The starting design is a 63-residue minibinder that lays two helices against a mostly helical patch of its target, archaeal ribonuclease P protein component 2.

Target sequence: MMKPILPSLKEKKRYVVFEVKSKNKIKFDSVKSEIFSVTNKMLGEFETSKAGLMFLDDWSGQRGILRVNHTYMDKLKASLLFVKDINKYDVIIQSRGVSGILKKARNKFLYN

Starting binder: QDRDEREELLERLKERLDELKRAPGLPRKELRAAIKFFRALAAAFLRRRARARRRRDDDDDDD

Computed backbone of the complex, before any changes:
Amino acid sequence: MMKPILPSLKEKKRYVVFEVKSKNKIKFDSVKSEIFSVTNKMLGEFETSKAGLMFLDDWSGQRGILRVNHTYMDKLKASLLFVKDINKYDVIIQSRGVSGILKKARNKFLYN
Amino acid sequence: QDRDEREELLERLKERLDELKRAPGLPRKELRAAIKFFRALAAAFLRRRARARRRRDDDDDDD
């Protein structure tokens, strides 16, 4: 017998590993601030709150990890491309990969 | 939120899309996803503007 879909399963989390490409090293705090700013402008504060965006402490090789509600994952990935610059340095922010399991996201996309 | 502020946002996003089209090494599928997302935002803005006009005025005519 298949299990019924429980309400808690509707809020599955995904770990999106993103990379900040720029001619300069960009500080993590600035990256976090700008990503929140752009997502708030594009989705609105209410929808951004529902996305459950949470930056993990990982920051290596200009890559970080965002946790997001799975229903907002595609919107997040697209919105990252609309970050134009950070502290006047031109950037492109791309998703490198996604996993529902944090350890896998770290091993596959952050440190590899 | 002010109508001018949203129109200004859409203009900036369109400008960014044009920059992304010129970016070397950006995969075409990511560019298509960004365009699709932009179009969805623009459509949502237009629907919200039309809805606000209808609810505030009895006159359904656009200017």

All structures and effects described here come from a structural model, so they are plausible predictions that no experiment has checked.

The binder's Leu13, Leu17 and Leu20 on the first helix, and Ala34, Phe37 and Leu41 on the second, cover a hydrophobic surface around target Met42, Leu81 and Phe82. Binder Arg16 hydrogen-bonds to the target backbone, Glu19 forms a salt bridge with target Lys84, and Glu30 hydrogen-bonds to target Gln94. Each candidate is made from and compared with the template, meaning the best design so far.

Candidate 1 combines Leu13Arg and Glu30Thr. Leu13 rests against target Met42 and Phe82, while Glu30 bonds to target Gln94. The candidate is predicted to bind far worse. The model cannot place it reliably, perhaps because a charge enters a hydrophobic contact, though shortening residue 30 may also matter.

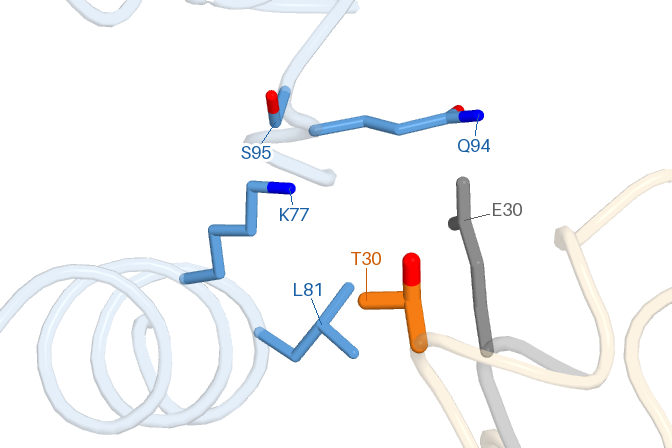
Glu30Thr is shown near target Lys77, Leu81, Gln94 and Ser95, with the old side chain gray, the new one orange and target residues blue. Throughout, dashed lines are the polar contacts of just the one model drawn; some don't hold up in repeat predictions, and the text doesn't count them.

Candidate 2 makes the swap Pro27Asp in the loop between the helices, where the proline grazes target Gln94. Predicted binding is about the same, and the template stays. The aspartate also just brushes Gln94, which suggests that this position contributes little.

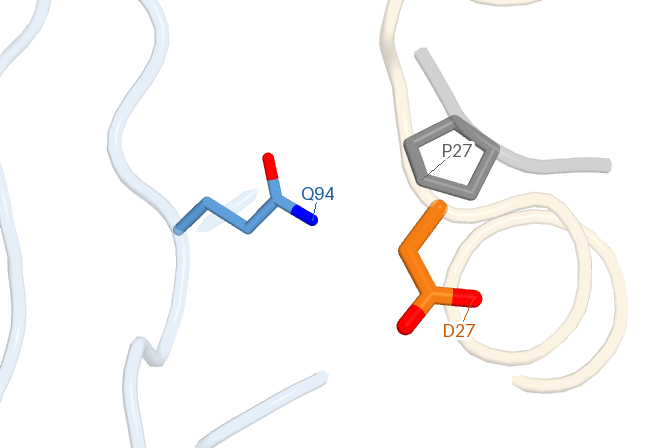
Pro27Asp is shown beside target Gln94.

Candidate 3 pairs Leu20Tyr with Ala34Ile. Leu20 lies against target Leu81, and Ala34 against target Phe82. Binding is predicted to be much worse, and no dependable pose emerges. Both swaps add bulk, so either could crowd the interface.

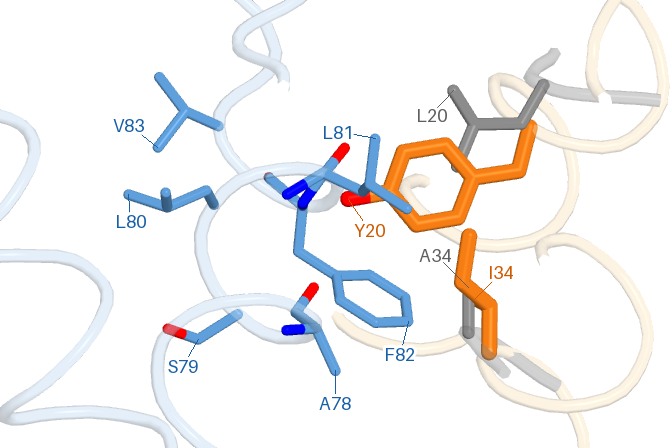
Leu20Tyr and Ala34Ile are overlaid on the template's pose, with target Ala78 through Val83.

Candidate 4 carries Arg16Glu. The arginine hydrogen-bonds to the backbone of target Leu81, Val83 and Val91 and leans on target Phe82 and Lys84. With glutamate, the design is predicted to bind far worse and has no settled placement. The likely reason is that arginine donates hydrogen bonds to backbone carbonyls, which a shorter, negatively charged side chain cannot do.

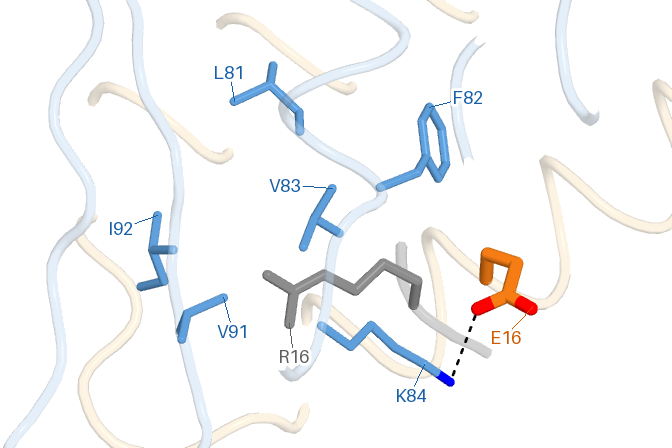
Arg16Glu is shown with target Leu81 through Lys84, Val91 and Ile92.

Candidate 5 brings Glu7Ala and Ala33Leu. Glu7 has no lasting contact with the target, and Ala33 only just reaches target Ala78. This design is predicted to bind better and becomes the template. Leu33 now lies against target Asp74 and Lys77, and binder Pro27 settles onto target Gln94, while Ala7 stays out of the interface. The longer side chain at 33 plausibly extends the contact surface, but neither swap is tested alone.

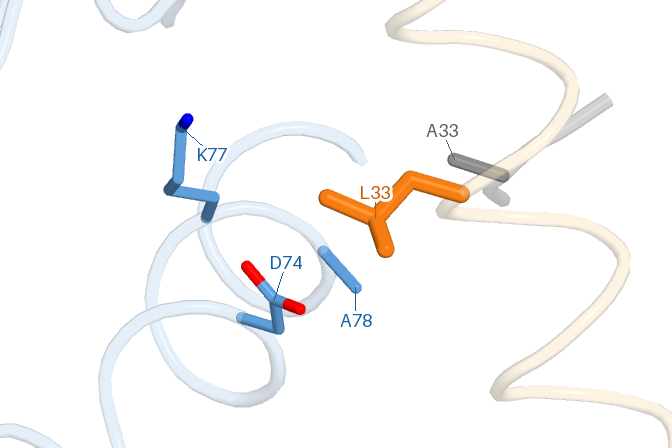
Ala33Leu is shown with target Asp74, Lys77 and Ala78.

Candidate 6 introduces Leu17Phe where the leucine meets target Phe82. The prediction is for much worse binding, with no clear pose. Since both residues are hydrophobic, the trouble is probably the size and rigid shape of the ring.

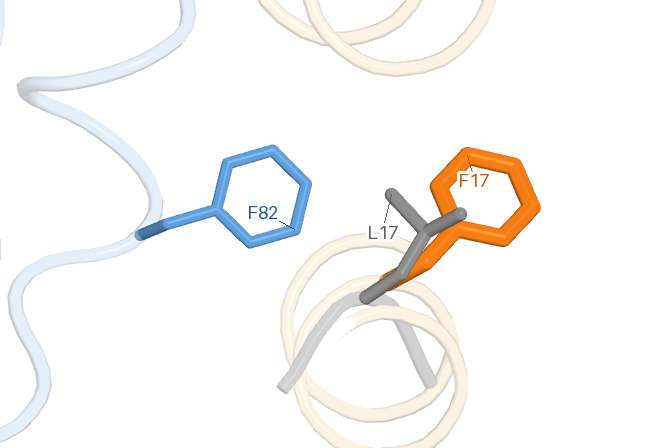
Leu17Phe is shown next to target Phe82.

Candidate 7 has Leu41Pro, replacing a second-helix leucine that touches target Met42. It is predicted to bind far worse. Pro41 keeps no stable contact, and binder Phe37 leaves target Met42, Leu43 and Ala78 while picking up Asp74. Binder Pro27 and Glu30 move against target Leu81. Proline lacks the backbone hydrogen that helices rely on, so it probably distorts this helix and shifts the pose.

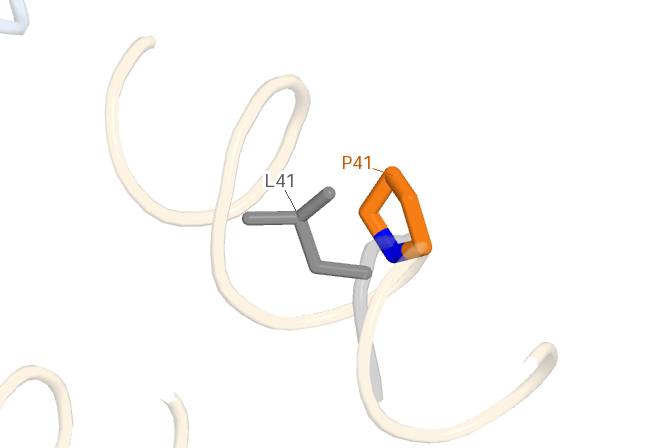
Leu41Pro is shown with the template overlaid on the candidate's pose and no target residue near enough to draw.

Candidate 8 joins Leu17Lys to Phe37Gln. Leu17 contacts target Phe82, and Phe37 sits among target Met42, Leu43, Lys75 and Ala78. Much worse binding is predicted, and the model finds no convincing arrangement. Each swap puts a polar group on a largely nonpolar surface, so either may be responsible.

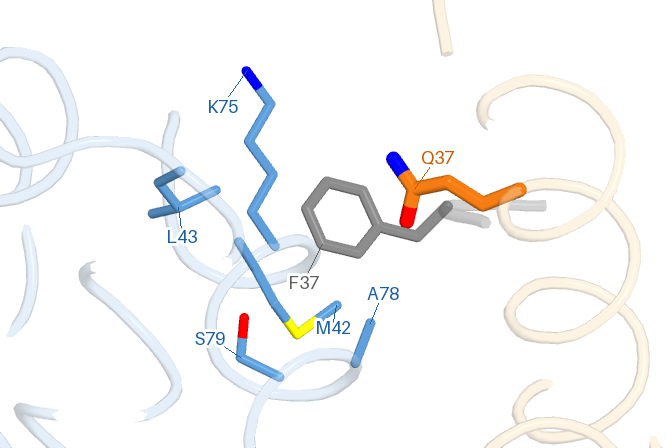
Phe37Gln is overlaid on the template's pose, with target Met42, Leu43, Lys75, Ala78 and Ser79.

Candidate 9 makes the swap Ala34Arg, where alanine's methyl group faces target Phe82. It is predicted to bind far worse, and its position on the target is uncertain. Together with the earlier isoleucine candidate, this suggests that there is room here only for a small residue.

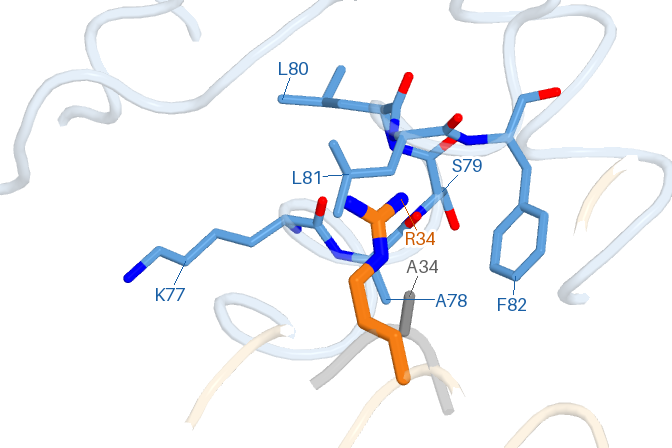
Ala34Arg is overlaid on the template's pose, with target Lys77 through Phe82.

Candidate 10 carries Arg3Leu near the binder's amino terminus, where the arginine has no persistent target contact. Better binding is predicted, so this becomes the template. Leu3 makes no regular contact either, leaving the gain unexplained by the interface.

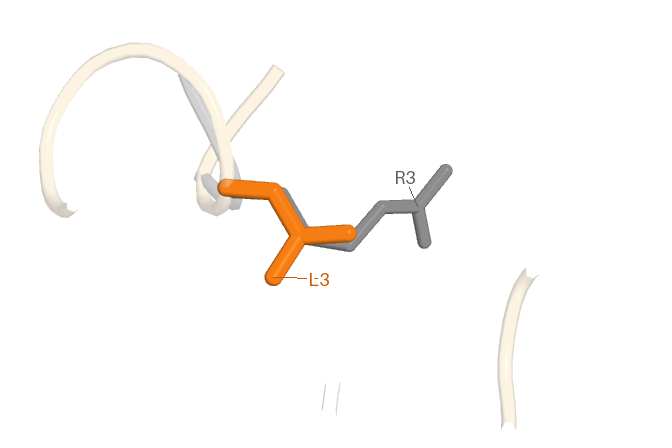
Arg3Leu is shown with no target residue close enough to draw.

Candidate 11 combines Arg16Phe and Glu30Ile. Arg16 holds the target backbone at Leu81, Val83 and Val91, whereas Glu30 in this template only skims target Lys77, Leu81, Gln94 and Ser95. The candidate is predicted to bind much worse and lacks a reliable pose. A phenyl ring cannot replace arginine's hydrogen bonds, a likely cause, although the isoleucine's share is unknown.

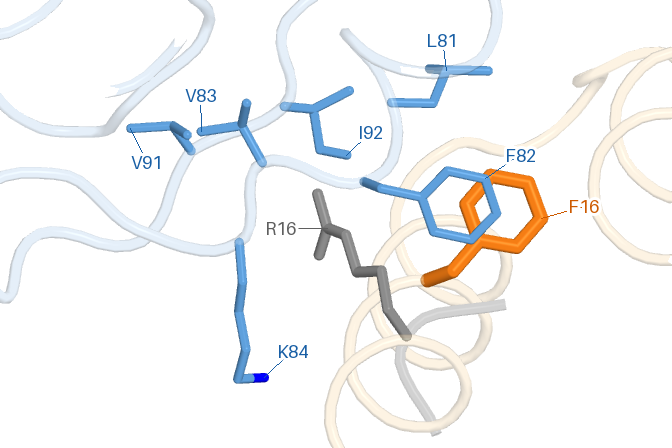
Arg16Phe is overlaid on the template's pose, with target Leu81 through Lys84, Val91 and Ile92.

Candidate 12 introduces Phe37Trp, where the phenylalanine touches target Met42, Leu43, Lys75 and Ala78. Predicted binding is far worse. Tryptophan keeps all those neighbors and adds target Ser79, so the contacts alone do not explain the result. The larger ring may fit only with strain.

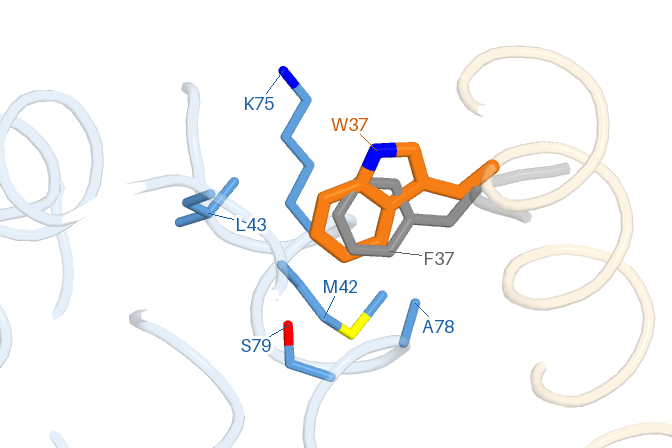
Phe37Trp is shown among target Met42, Leu43, Lys75, Ala78 and Ser79.

Candidate 13 pairs Arg16Trp with Glu30Met, replacing the arginine bonded to the target backbone and the glutamate that brushes target Gln94. It is predicted to bind far worse, with no well-defined placement. The swaps are not separated, but tryptophan's lone side-chain donor probably cannot stand in for arginine's guanidinium group.

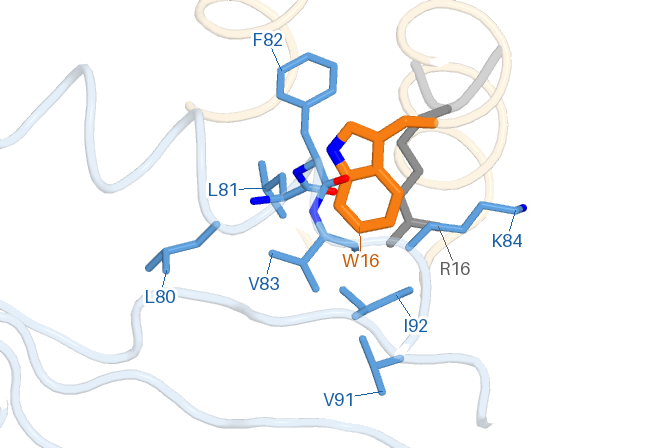
Arg16Trp is overlaid on the template's pose, with target Leu80 through Lys84, Val91 and Ile92.

Candidate 14 has Leu20Phe and Glu30Leu. Leu20 rests on target Leu81, and Glu30 lightly touches the area around target Gln94. The design is predicted to bind worse. Phe20 reaches target Leu81 and Ile92, Leu30 meets target Gln94, and binder Leu26 gains target Leu81. However, binder Arg16 loses its packing against target Lys84, as does binder Pro27 against target Gln94. The new hydrophobic contacts may come at the cost of their neighbors' fit.

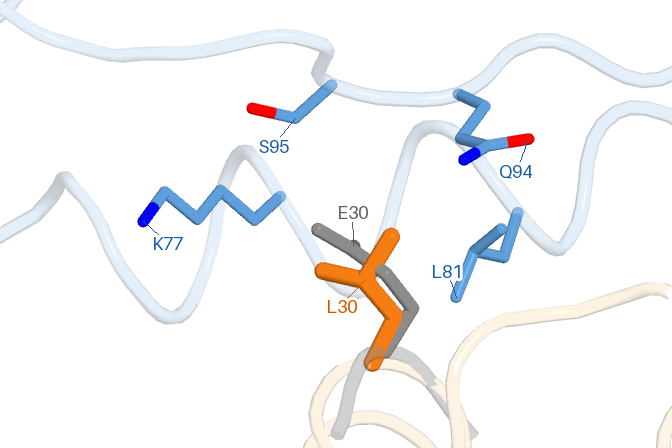
Glu30Leu is shown with target Lys77, Leu81, Gln94 and Ser95.

Candidate 15 combines Leu13Phe and Arg16Phe. Leu13 spans target Met42 and Phe82, and Arg16 bonds to the nearby target backbone. The model predicts much worse binding and offers no trustworthy pose. Losing arginine's hydrogen bonds is again a likely cause, and a ring at 13 may add crowding.

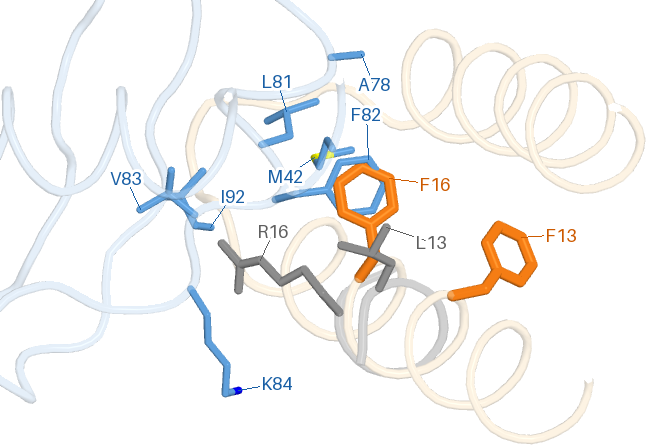
Leu13Phe and Arg16Phe are overlaid on the template's pose, with target residues including Met42, Leu81, Phe82 and Lys84.

Candidate 16 brings Pro27Asp and Phe37Leu. Pro27 lies against target Gln94, and Phe37 against target Met42, Leu43, Lys75 and Ala78. It is predicted to bind better and becomes the template. Asp27 only grazes target Gln94, while Leu37 confines itself to target Met42 and Ala78. A compact hydrophobic residue may fit more easily here, consistent with the tryptophan and glutamine candidates. Pro27Asp alone made little difference, which points toward Leu37, though that test used an earlier template.

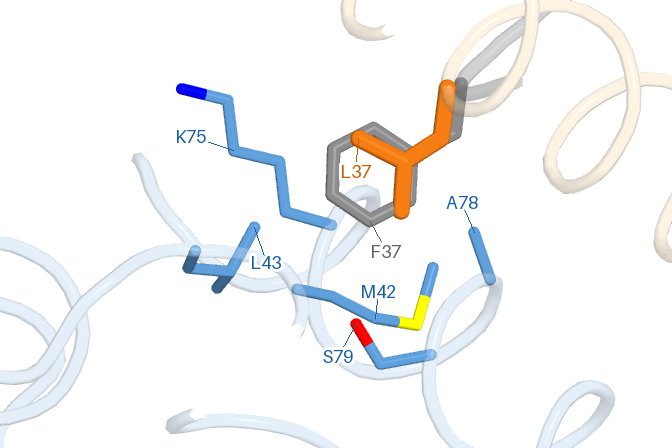
Phe37Leu is shown among target Met42, Leu43, Lys75, Ala78 and Ser79.

The best design overall is candidate 16, which carries Arg3Leu, Glu7Ala, Pro27Asp, Ala33Leu and Phe37Leu. It is predicted to bind far better than the starting design. Its interface is modelled with confidence and also includes a hydrogen bond from binder Arg6 to the backbone of target Lys41.

Final binder: QDLDERAELLERLKERLDELKRAPGLDRKELRLAIKLFRALAAAFLRRRARARRRRDDDDDDD

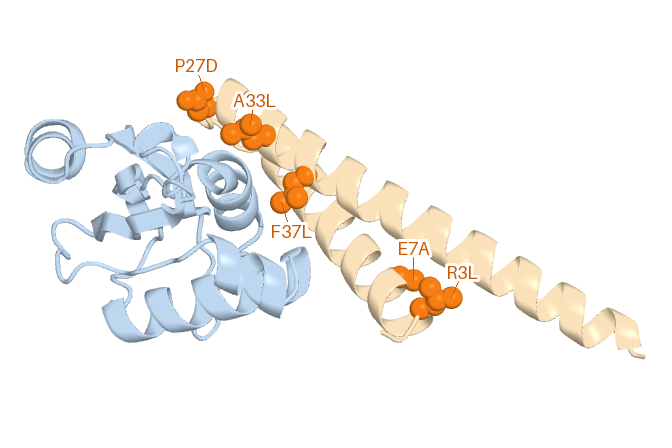
The whole final complex is shown with the target pale blue, the binder pale orange and the side chains that differ from the start as orange spheres.

For this target, the predictions favor a closely fitted aliphatic face over its Met42, Ala78, Leu81 and Phe82. On the binder, that means leucines at 13, 17, 20, 37 and 41, a small alanine at 34, and probably a leucine at 33 to reach target Asp74 and Lys77. They also favor arginine at 16 to hydrogen-bond with the target backbone. Binder Glu19 keeps its salt bridge to target Lys84, though no swap tests it. The changes to avoid, by these predictions, are replacing Arg16, putting proline in the second helix, and bringing charged, polar or bulkier side chains into the hydrophobic face, even when a larger ring touches more of the target.